# Substitutions in a minibinder against a LuxR family regulator

The target was a LuxR family transcriptional regulator from Pseudomonadota.

Target sequence: MDRKRELKQQYKDTPRLMGVYRVVNKTTGRSLVEVGRDVNARLNRHLTELRFGKHPNRQLQADWNLLGAEAFDFELIEALKPLDKPDYDPEEDLELLLAMTLERSEFDKERLYNR

Starting binder sequence: SKPGSPASQAAIAEIEAVVEEIEAEIESTPGMTQDEKKELVRKARMKFFNAIREHAGSKPSSEVLDKYIEALRYLERKIYSQ

Predicted starting complex, target first:
């Protein structure tokens, strides 16, 4: 079994990481802050959309085109630990965590791509 | 939302308990760096989140959210004034 196949099997056995993440413009500090049930999948989707010029956030895409990929970071802000229940739906918990995260006094709402 | 409900009262009581816990940690940790202060605020926020989720659920009343904001602002002032 090669290492690539072994790592792929290990990934399938790991619970998906959910939580609050951001795409941050390091030059300006401006961020898109969102939630995801699978943060890695969400960040990969953002990266793909930006690379192909098809991101739905017009201002973020414009800044990406101007500044280039190296000006941006893709990072987890806060993980949500899912409750151990059958049929757990994390959507409302993620929305609550996002709202509480954004209420920090150091968080500048004028520096968000979120509209 | 139902201000004054048992769920809201329990969440608020736990928020107040978290404030006391973080206050004790501030007193026991003089000379925190800016990064340590930031992490303590983050710790407090996550304790508030878990308290609200446990007692009031994912859609807490405005009374509970107002208490959270008040408690967070109080702790931020205390932590960053050190």
């Amino acid at each position: 079994m090669d290492r690539k196949r072994e790592l792929k099997q290990q990934y399938k056995d790991t619970p998906r990481l959910m939580g609050v993440y951001r795409v941050v413009n390091k030059t300006t500090g401006r961020s898109l802050v969102e939630v995801g049930r699978d943060v890695n999948a969400r960040l990969n989707r953002h990266l793909t959309e930006l690379r192909f010029g098809k991101h739905p956030n017009r201002q973020l895409q414009a800044d990406w085109n101007l500044l280039g990929a190296e000006a941006f970071d893709f990072e987890l802000i806060e993980a949500l630990k899912p409750l151990d229940k059958p049929d757990y739906d994390p959507e409302e918990d993620l929305e609550l965590l996002l709202a509480m995260t954004l209420e920090r006094s150091e968080f500048d709402k004028e520096r968000l791509y979120n509209r | 939302s139902k201000p004054g409900s048992p769920a809201s009262q329990a969440a608020i009581a736990e928020i107040e308990a978290v404030v006391e816990e973080i206050e004790a940690e501030i007193e026991s940790t003089p000379g925190m760096t800016q990064d340590e202060k930031k992490e303590l605020v983050r710790k407090a926020r996550m304790k508030f989140f878990n308290a609200i989720r446990e007692h009031a659920g994912s859609k807490p009343s405005s009374e509970v959210l107002d208490k959270y904001i008040e408690a967070l602002r109080y702790l931020e002032r205390k932590i960053y004034s050190q």

All structures and changes in binding were computed, and none was checked by experiment.

## Trial 1: p.Arg42Lys and p.Phe49Asp

Combining p.Arg42Lys and p.Phe49Asp in helix 2 gave a far poorer predicted binder than the starting design. Originally, binder Arg42 formed a salt bridge with target Glu78, while Phe49 lay against target Leu80, Leu96, Leu97 and Met100. The variant could not be placed reliably on the target. A carboxylate probably suited that hydrophobic patch badly, although the two substitutions were not separated.

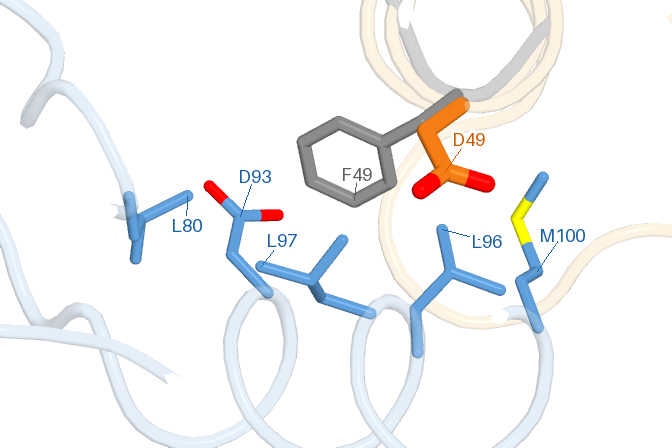
Substitution p.Phe49Asp, overlaid on the earlier pose, with the old side chain gray, the new one orange and target Leu80, Asp93, Leu96, Leu97 and Met100 blue. These views use one predicted model apiece and draw its polar contacts as dashes; the discussion ignores those that don't recur across predictions.

## Trial 2: p.Leu72Lys

With p.Leu72Lys in helix 3, the design ranked worse than the start, which remained the current lead. Leucine had grazed target Arg104, whereas lysine only brushed target Glu103. Binder Tyr68 also lost its hydrogen bond to the backbone of target Met100, suggesting that the new charge disturbed its surroundings without finding a firm partner.

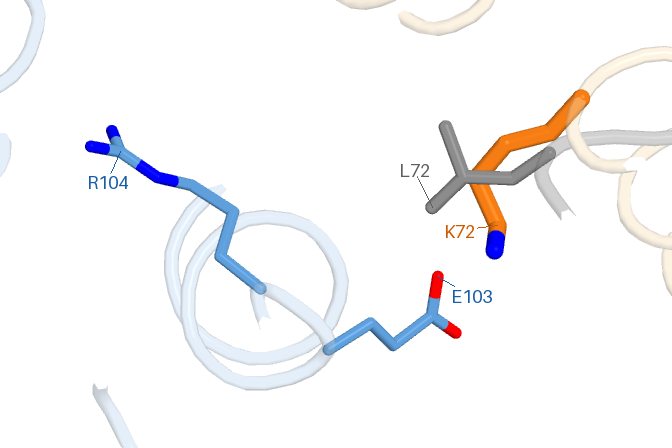
Substitution p.Leu72Lys beside target Glu103 and Arg104.

## Trial 3: p.Phe49Ser

The helix 2 substitution p.Phe49Ser came out far behind in the prediction. Without the aromatic ring that had covered target Leu80, Leu96, Leu97 and Met100, no dependable binding arrangement emerged. Serine is small and uncharged, so removing the large hydrophobic group was apparently enough to undermine the interface.

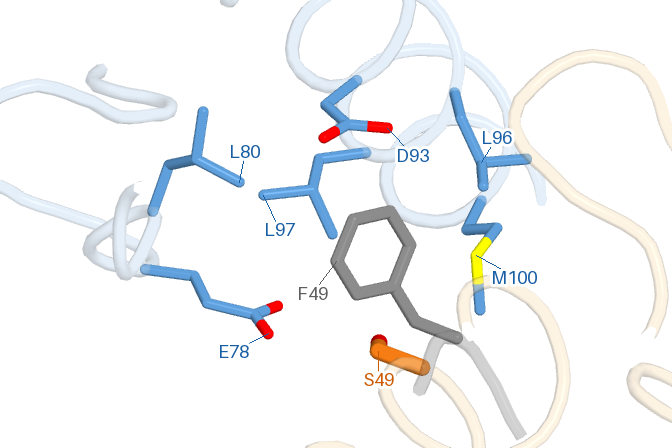
Substitution p.Phe49Ser with target Leu80, Leu96, Leu97 and Met100.

## Trial 4: p.Ile52Arg

The modelled interface deteriorated sharply with p.Ile52Arg in helix 2. Isoleucine had rested against target Met100, but arginine made only glancing contact with target Leu96. Among other shifts, binder Arg45 switched its salt bridge from target Glu78 to Glu103, and binder Pro60 left target Leu96. A long, charged side chain beside the hydrophobic patch may have pushed the binder into a less favorable position.

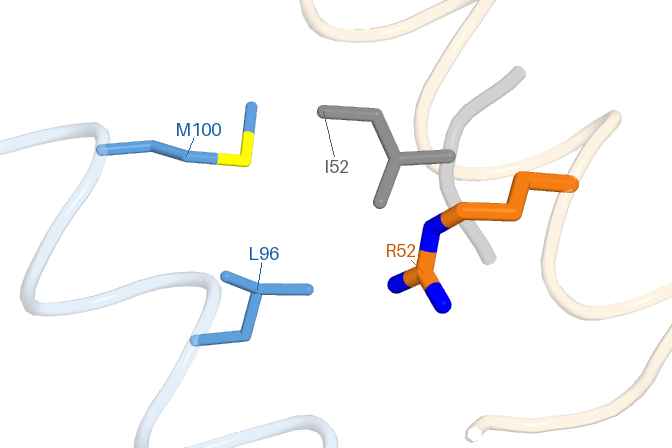
Substitution p.Ile52Arg near target Leu96 and Met100.

## Trial 5: p.Ala56Thr and p.Tyr68Met

Together, p.Ala56Thr in helix 2 and p.Tyr68Met in helix 3 ranked far worse than the current lead. Neither residue at position 56 touched the target consistently. Met68 retained tyrosine's packing against target Met100, but lost the hydrogen bond to that residue's backbone and the contact with target Glu103. The salt bridge from binder Arg45 to target Glu78 also disappeared. Losing the tyrosine hydroxyl plausibly contributed, though an indirect effect of Thr56 could not be excluded.

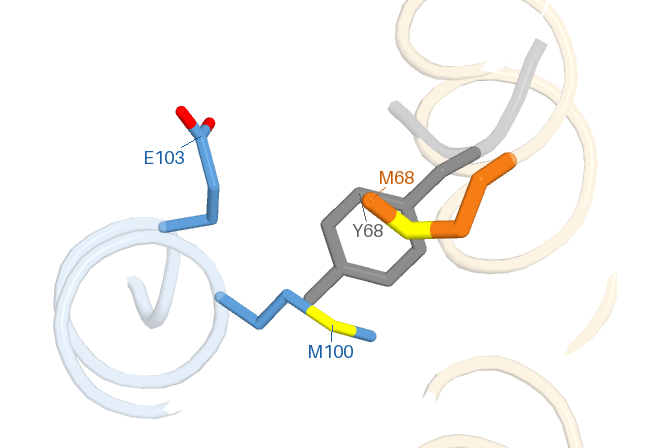
Substitution p.Tyr68Met with target Met100 and Glu103.

## Trial 6: p.Tyr68Val

On its own, p.Tyr68Val produced a poorer predicted binder. Valine scarcely reached target Met100 and kept neither tyrosine's backbone hydrogen bond nor its contact with target Glu103. A new salt bridge from binder Arg73 to Glu103 did not compensate. The short, nonpolar side chain seemed unable to span this part of the target from helix 3.

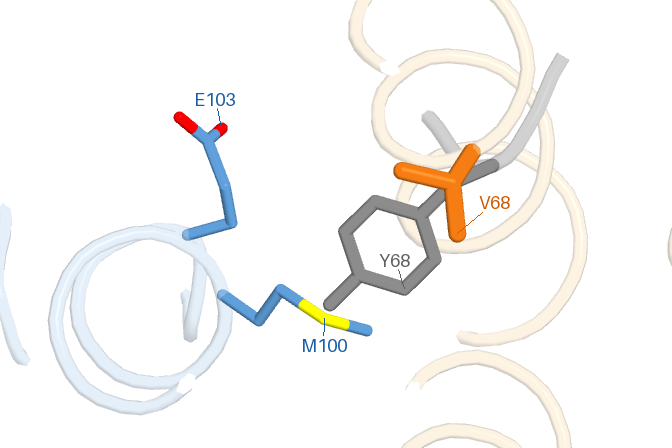
Substitution p.Tyr68Val alongside target Met100 and Glu103.

## Trial 7: p.Leu65Met

The variant carrying p.Leu65Met in helix 3 came out ahead in the prediction and became the current lead. Where leucine had only skimmed target Leu96, methionine settled against it. Its longer, more flexible side chain probably closed a gap while keeping the contact hydrophobic.

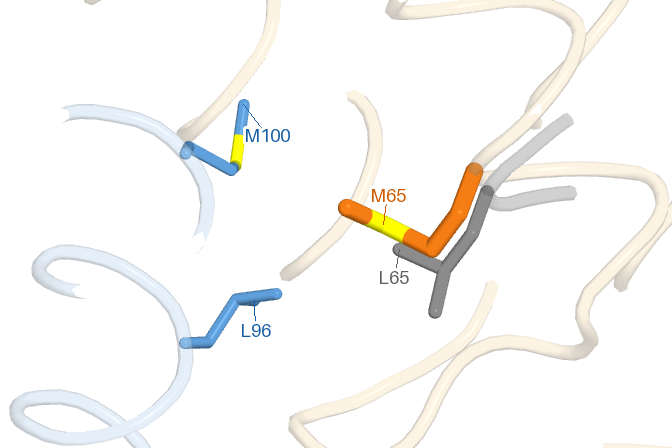
Substitution p.Leu65Met near target Leu96 and Met100.

## Trial 8: p.Tyr68Lys and p.Ile69Thr

Adding p.Tyr68Lys and p.Ile69Thr in helix 3 improved the modelled interface, and both were carried forward. Lys68 gave up the hydrogen bond to the backbone of target Met100, but still lay against that residue and formed a salt bridge with target Glu103. Thr69 touched Glu103 more lightly than isoleucine had. Elsewhere, binder Arg53 gained a hydrogen bond to target Tyr88, while binder Ile52 lost contact with Met100.

Lysine's hydrocarbon stem and charged tip may have suited the neighboring nonpolar and acidic residues, which neither methionine nor valine had engaged together. Its contribution was not isolated from that of Thr69.

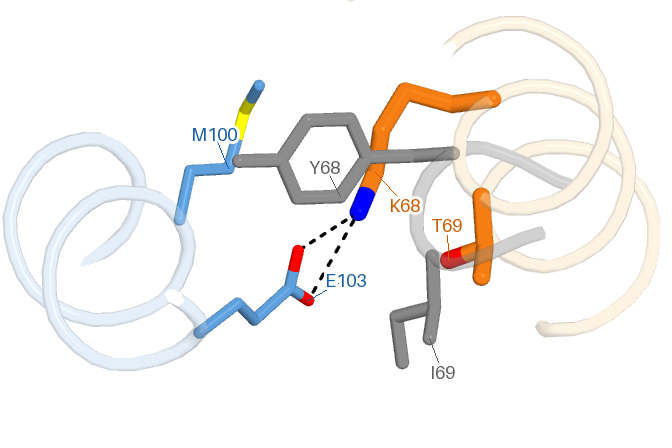
Substitutions p.Tyr68Lys and p.Ile69Thr with target Met100 and Glu103.

## Trial 9: p.Arg45Asn

In helix 2, p.Arg45Asn yielded a better predicted binder, which took over as the current lead. Arginine had pressed against target Arg104, bringing two positive charges close together. Asparagine preserved that contact and added a hydrogen bond to the backbone of target Met100. Binder Arg42 now reached Arg104, Ile52 returned to Met100, and Thr69 hydrogen-bonded to target Glu103. Relief of repulsion and a closer polar fit were both plausible causes.

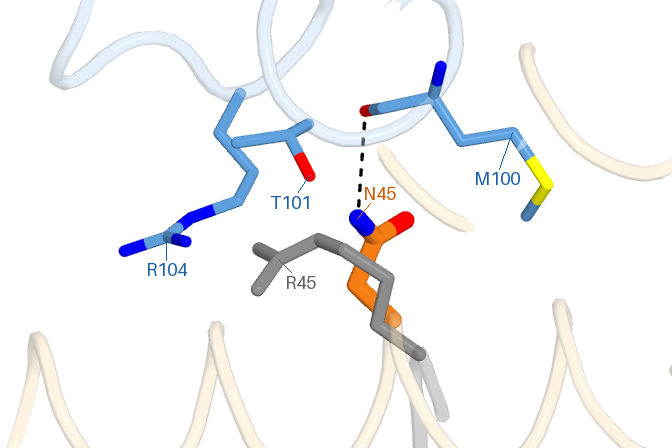
Substitution p.Arg45Asn beside target Met100, Thr101 and Arg104.

## Trial 10: p.Lys38Met

The ranking was essentially unchanged by p.Lys38Met in helix 2, and the substitution was not retained. Lysine had made marginal contact with target Arg104 and Glu106, whereas methionine leaned on Glu106. A nonpolar contact with this acidic loop residue apparently added little.

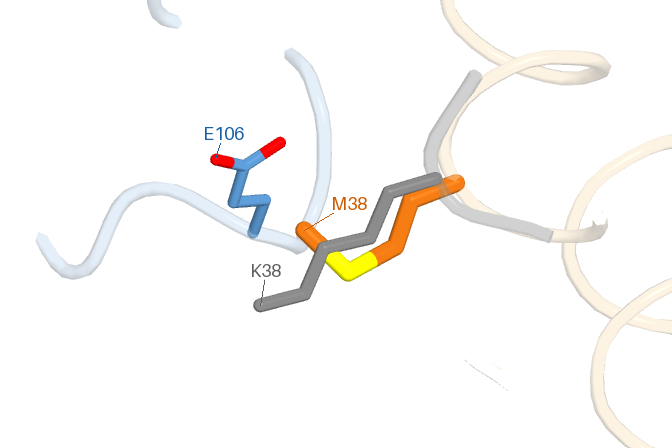
Substitution p.Lys38Met next to target Glu106.

## Trial 11: p.Glu76Arg

The charge reversal p.Glu76Arg in helix 3 ranked worse. In the current lead, glutamate sat against target Ser105 and hydrogen-bonded to both its backbone and its side chain. Arginine held no stable target contact, and binder Leu72 and Arg73 lost interactions with target Glu103. The loop probably called for a hydrogen-bond acceptor, which an arginine side chain could not supply.

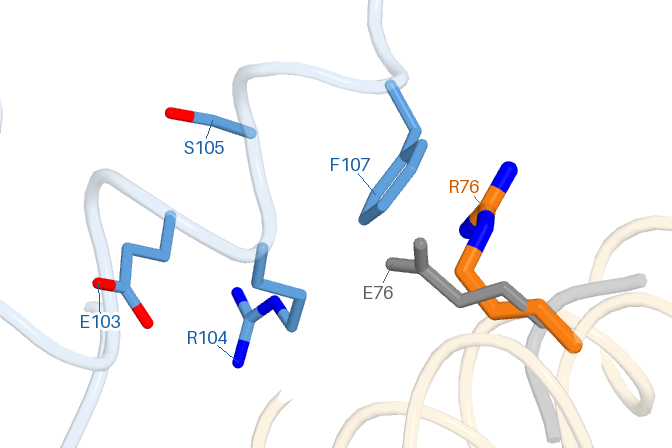
Substitution p.Glu76Arg with target Glu103, Arg104, Ser105 and Phe107.

## Trial 12: p.Leu72Phe and p.Glu76Leu

Pairing p.Leu72Phe with p.Glu76Leu in helix 3 left the design far behind in the prediction. Binder Leu72 had contacted both target Glu103 and Arg104, but phenylalanine met only Glu103. Leu76 lost glutamate's hydrogen bonds to target Ser105, and those from binder Thr69 and Arg73 to Glu103 also vanished. The added hydrophobicity seemed a poor exchange for this polar network, though each substitution's share was unresolved.

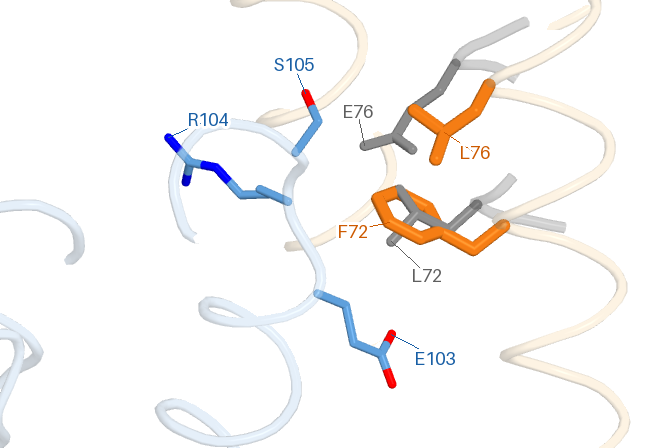
Substitutions p.Leu72Phe and p.Glu76Leu near target Glu103, Arg104 and Ser105.

## Trial 13: p.Glu76Gln

With p.Glu76Gln, the design ranked about level with the current lead, which was kept. Glutamine reproduced glutamate's hydrogen bonds to target Ser105 and also contacted target Arg104, although binder Arg73 lost its bond to the backbone of target Glu103. Set beside the arginine and leucine variants, this suggested that accepting hydrogen bonds mattered more at position 76 than carrying a negative charge.

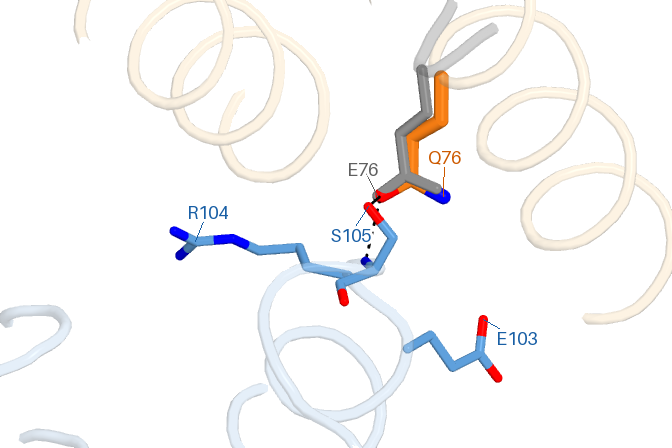
Substitution p.Glu76Gln beside target Glu103, Arg104 and Ser105.

## Trial 14: p.Lys68Arg and p.Leu72Arg

The helix 3 substitutions p.Lys68Arg and p.Leu72Arg made a far poorer predicted binder. Arg68 maintained lysine's interactions with target Met100 and Glu103, while Arg72 replaced leucine's packing with another salt bridge to Glu103. However, binder Arg42 and Asn45 both lost contact with target Arg104, and Asn45 lost its hydrogen bond to Met100. As with lysine at position 72, positive charge near Arg104 may have been disruptive, but Arg68 could also have contributed.

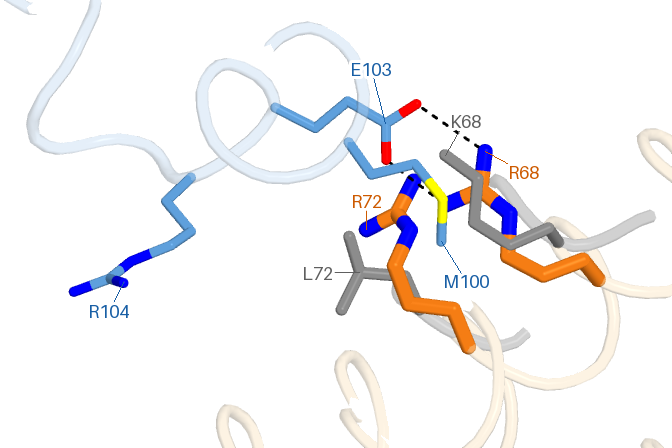
Substitutions p.Lys68Arg and p.Leu72Arg with target Met100, Glu103 and Arg104.

## Trial 15: p.Ser58Asn and p.Lys59Leu

In the loop between helices 2 and 3, p.Ser58Asn and p.Lys59Leu made little difference to the prediction and were not kept. Serine had hydrogen-bonded to target Asp93, whereas asparagine bonded to target Glu92 and touched both. Leu59 lost lysine's salt bridge to Glu92 and hardly reached it. The changes may have offset each other, or these contacts may have mattered little.

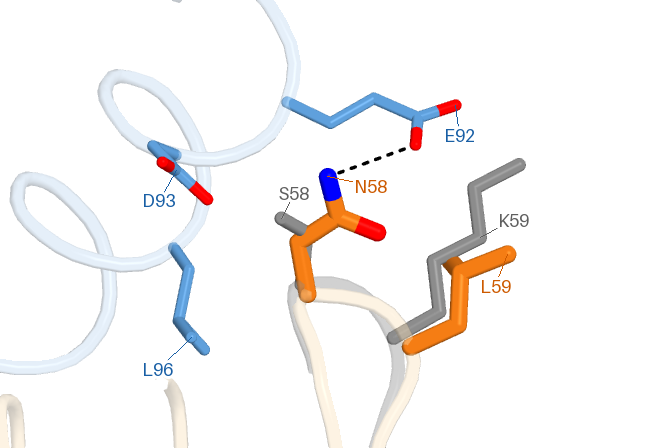
Substitutions p.Ser58Asn and p.Lys59Leu near target Glu92, Asp93 and Leu96.

## Trial 16: p.Asn45Arg and p.Met65Lys

When p.Asn45Arg in helix 2 was combined with p.Met65Lys in helix 3, the modelled interface deteriorated greatly. Arg45 formed a salt bridge with target Glu103 in place of asparagine's contacts with target Met100 and Arg104. Lys65 lost methionine's hold on target Leu96, and binder Ile52 and Pro60 also left the hydrophobic patch. Both substitutions removed residues that had helped individually, so both probably contributed.

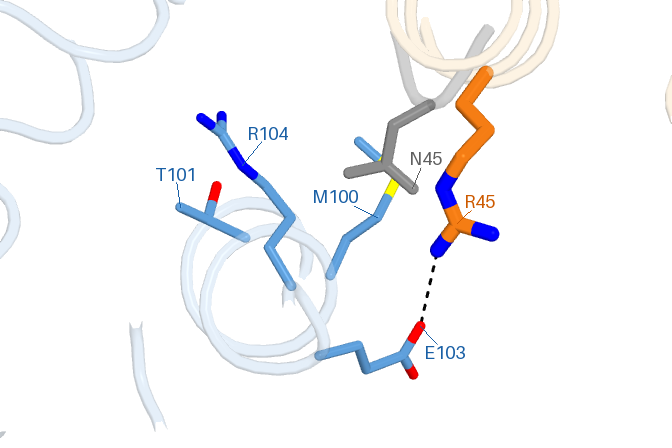
Substitution p.Asn45Arg with target Met100, Thr101, Glu103 and Arg104.

## Trial 17: p.Tyr80Thr

Near the end of helix 3, p.Tyr80Thr ranked about the same, leaving the current lead in place. Tyrosine had only brushed target Ser105, and threonine made no lasting contact, consistent with a position at the margin of the interface.

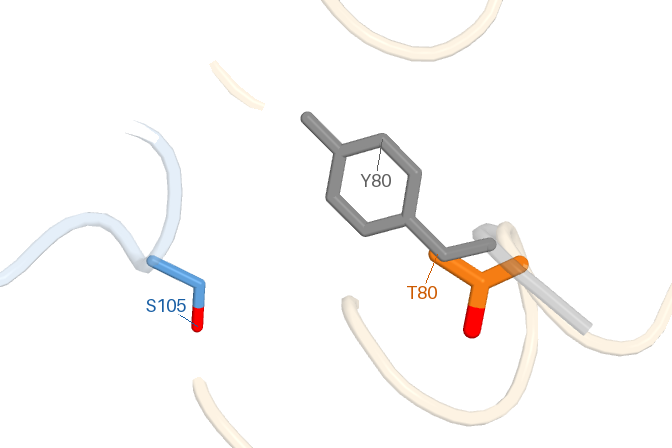
Substitution p.Tyr80Thr near target Ser105.

## Final design and predicted preferences

The best design came from trial 9 and carried p.Arg45Asn, p.Leu65Met, p.Tyr68Lys and p.Ile69Thr. It ranked far better than the start, and its interface was predicted with confidence.

Final binder sequence: SKPGSPASQAAIAEIEAVVEEIEAEIESTPGMTQDEKKELVRKANMKFFNAIREHAGSKPSSEVMDKKTEALRYLERKIYSQ

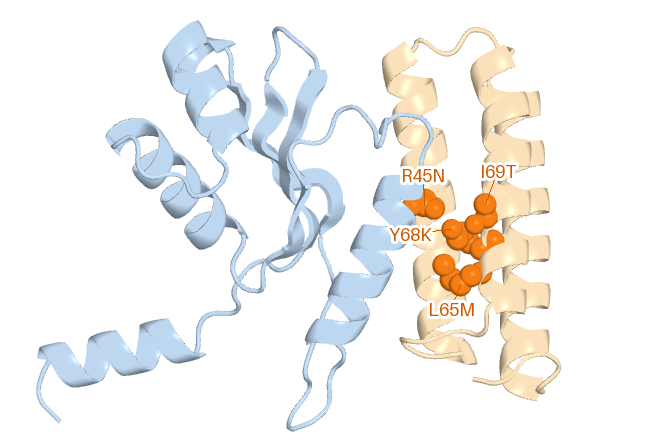
The final complex, with the target pale blue, the binder pale orange and side chains that differ from the start as orange spheres.

The predictions favored a hydrophobic center, with binder Phe49 covering target Leu80, Leu96, Leu97 and Met100, flanked by Met46, Ile52 and Met65. Around it, binder Arg42 and Arg53 formed salt bridges with target Glu78 and Asp93, respectively, although neither was tested alone.

Along target Met100 to Ser105, the preferred binder residues were a neutral amide at 45, lysine at 68 together with threonine at 69, leucine at 72, and a hydrogen-bond acceptor such as glutamate or glutamine at 76. Binder positions 38, 58, 59 and 80 tolerated the substitutions tried.

The predictions disfavored small polar residues at binder position 49, side chains at 68 that failed to engage both target Met100 and Glu103, and variants with positive charge at 45, 52, 65, 72 or 76, even when new salt bridges appeared.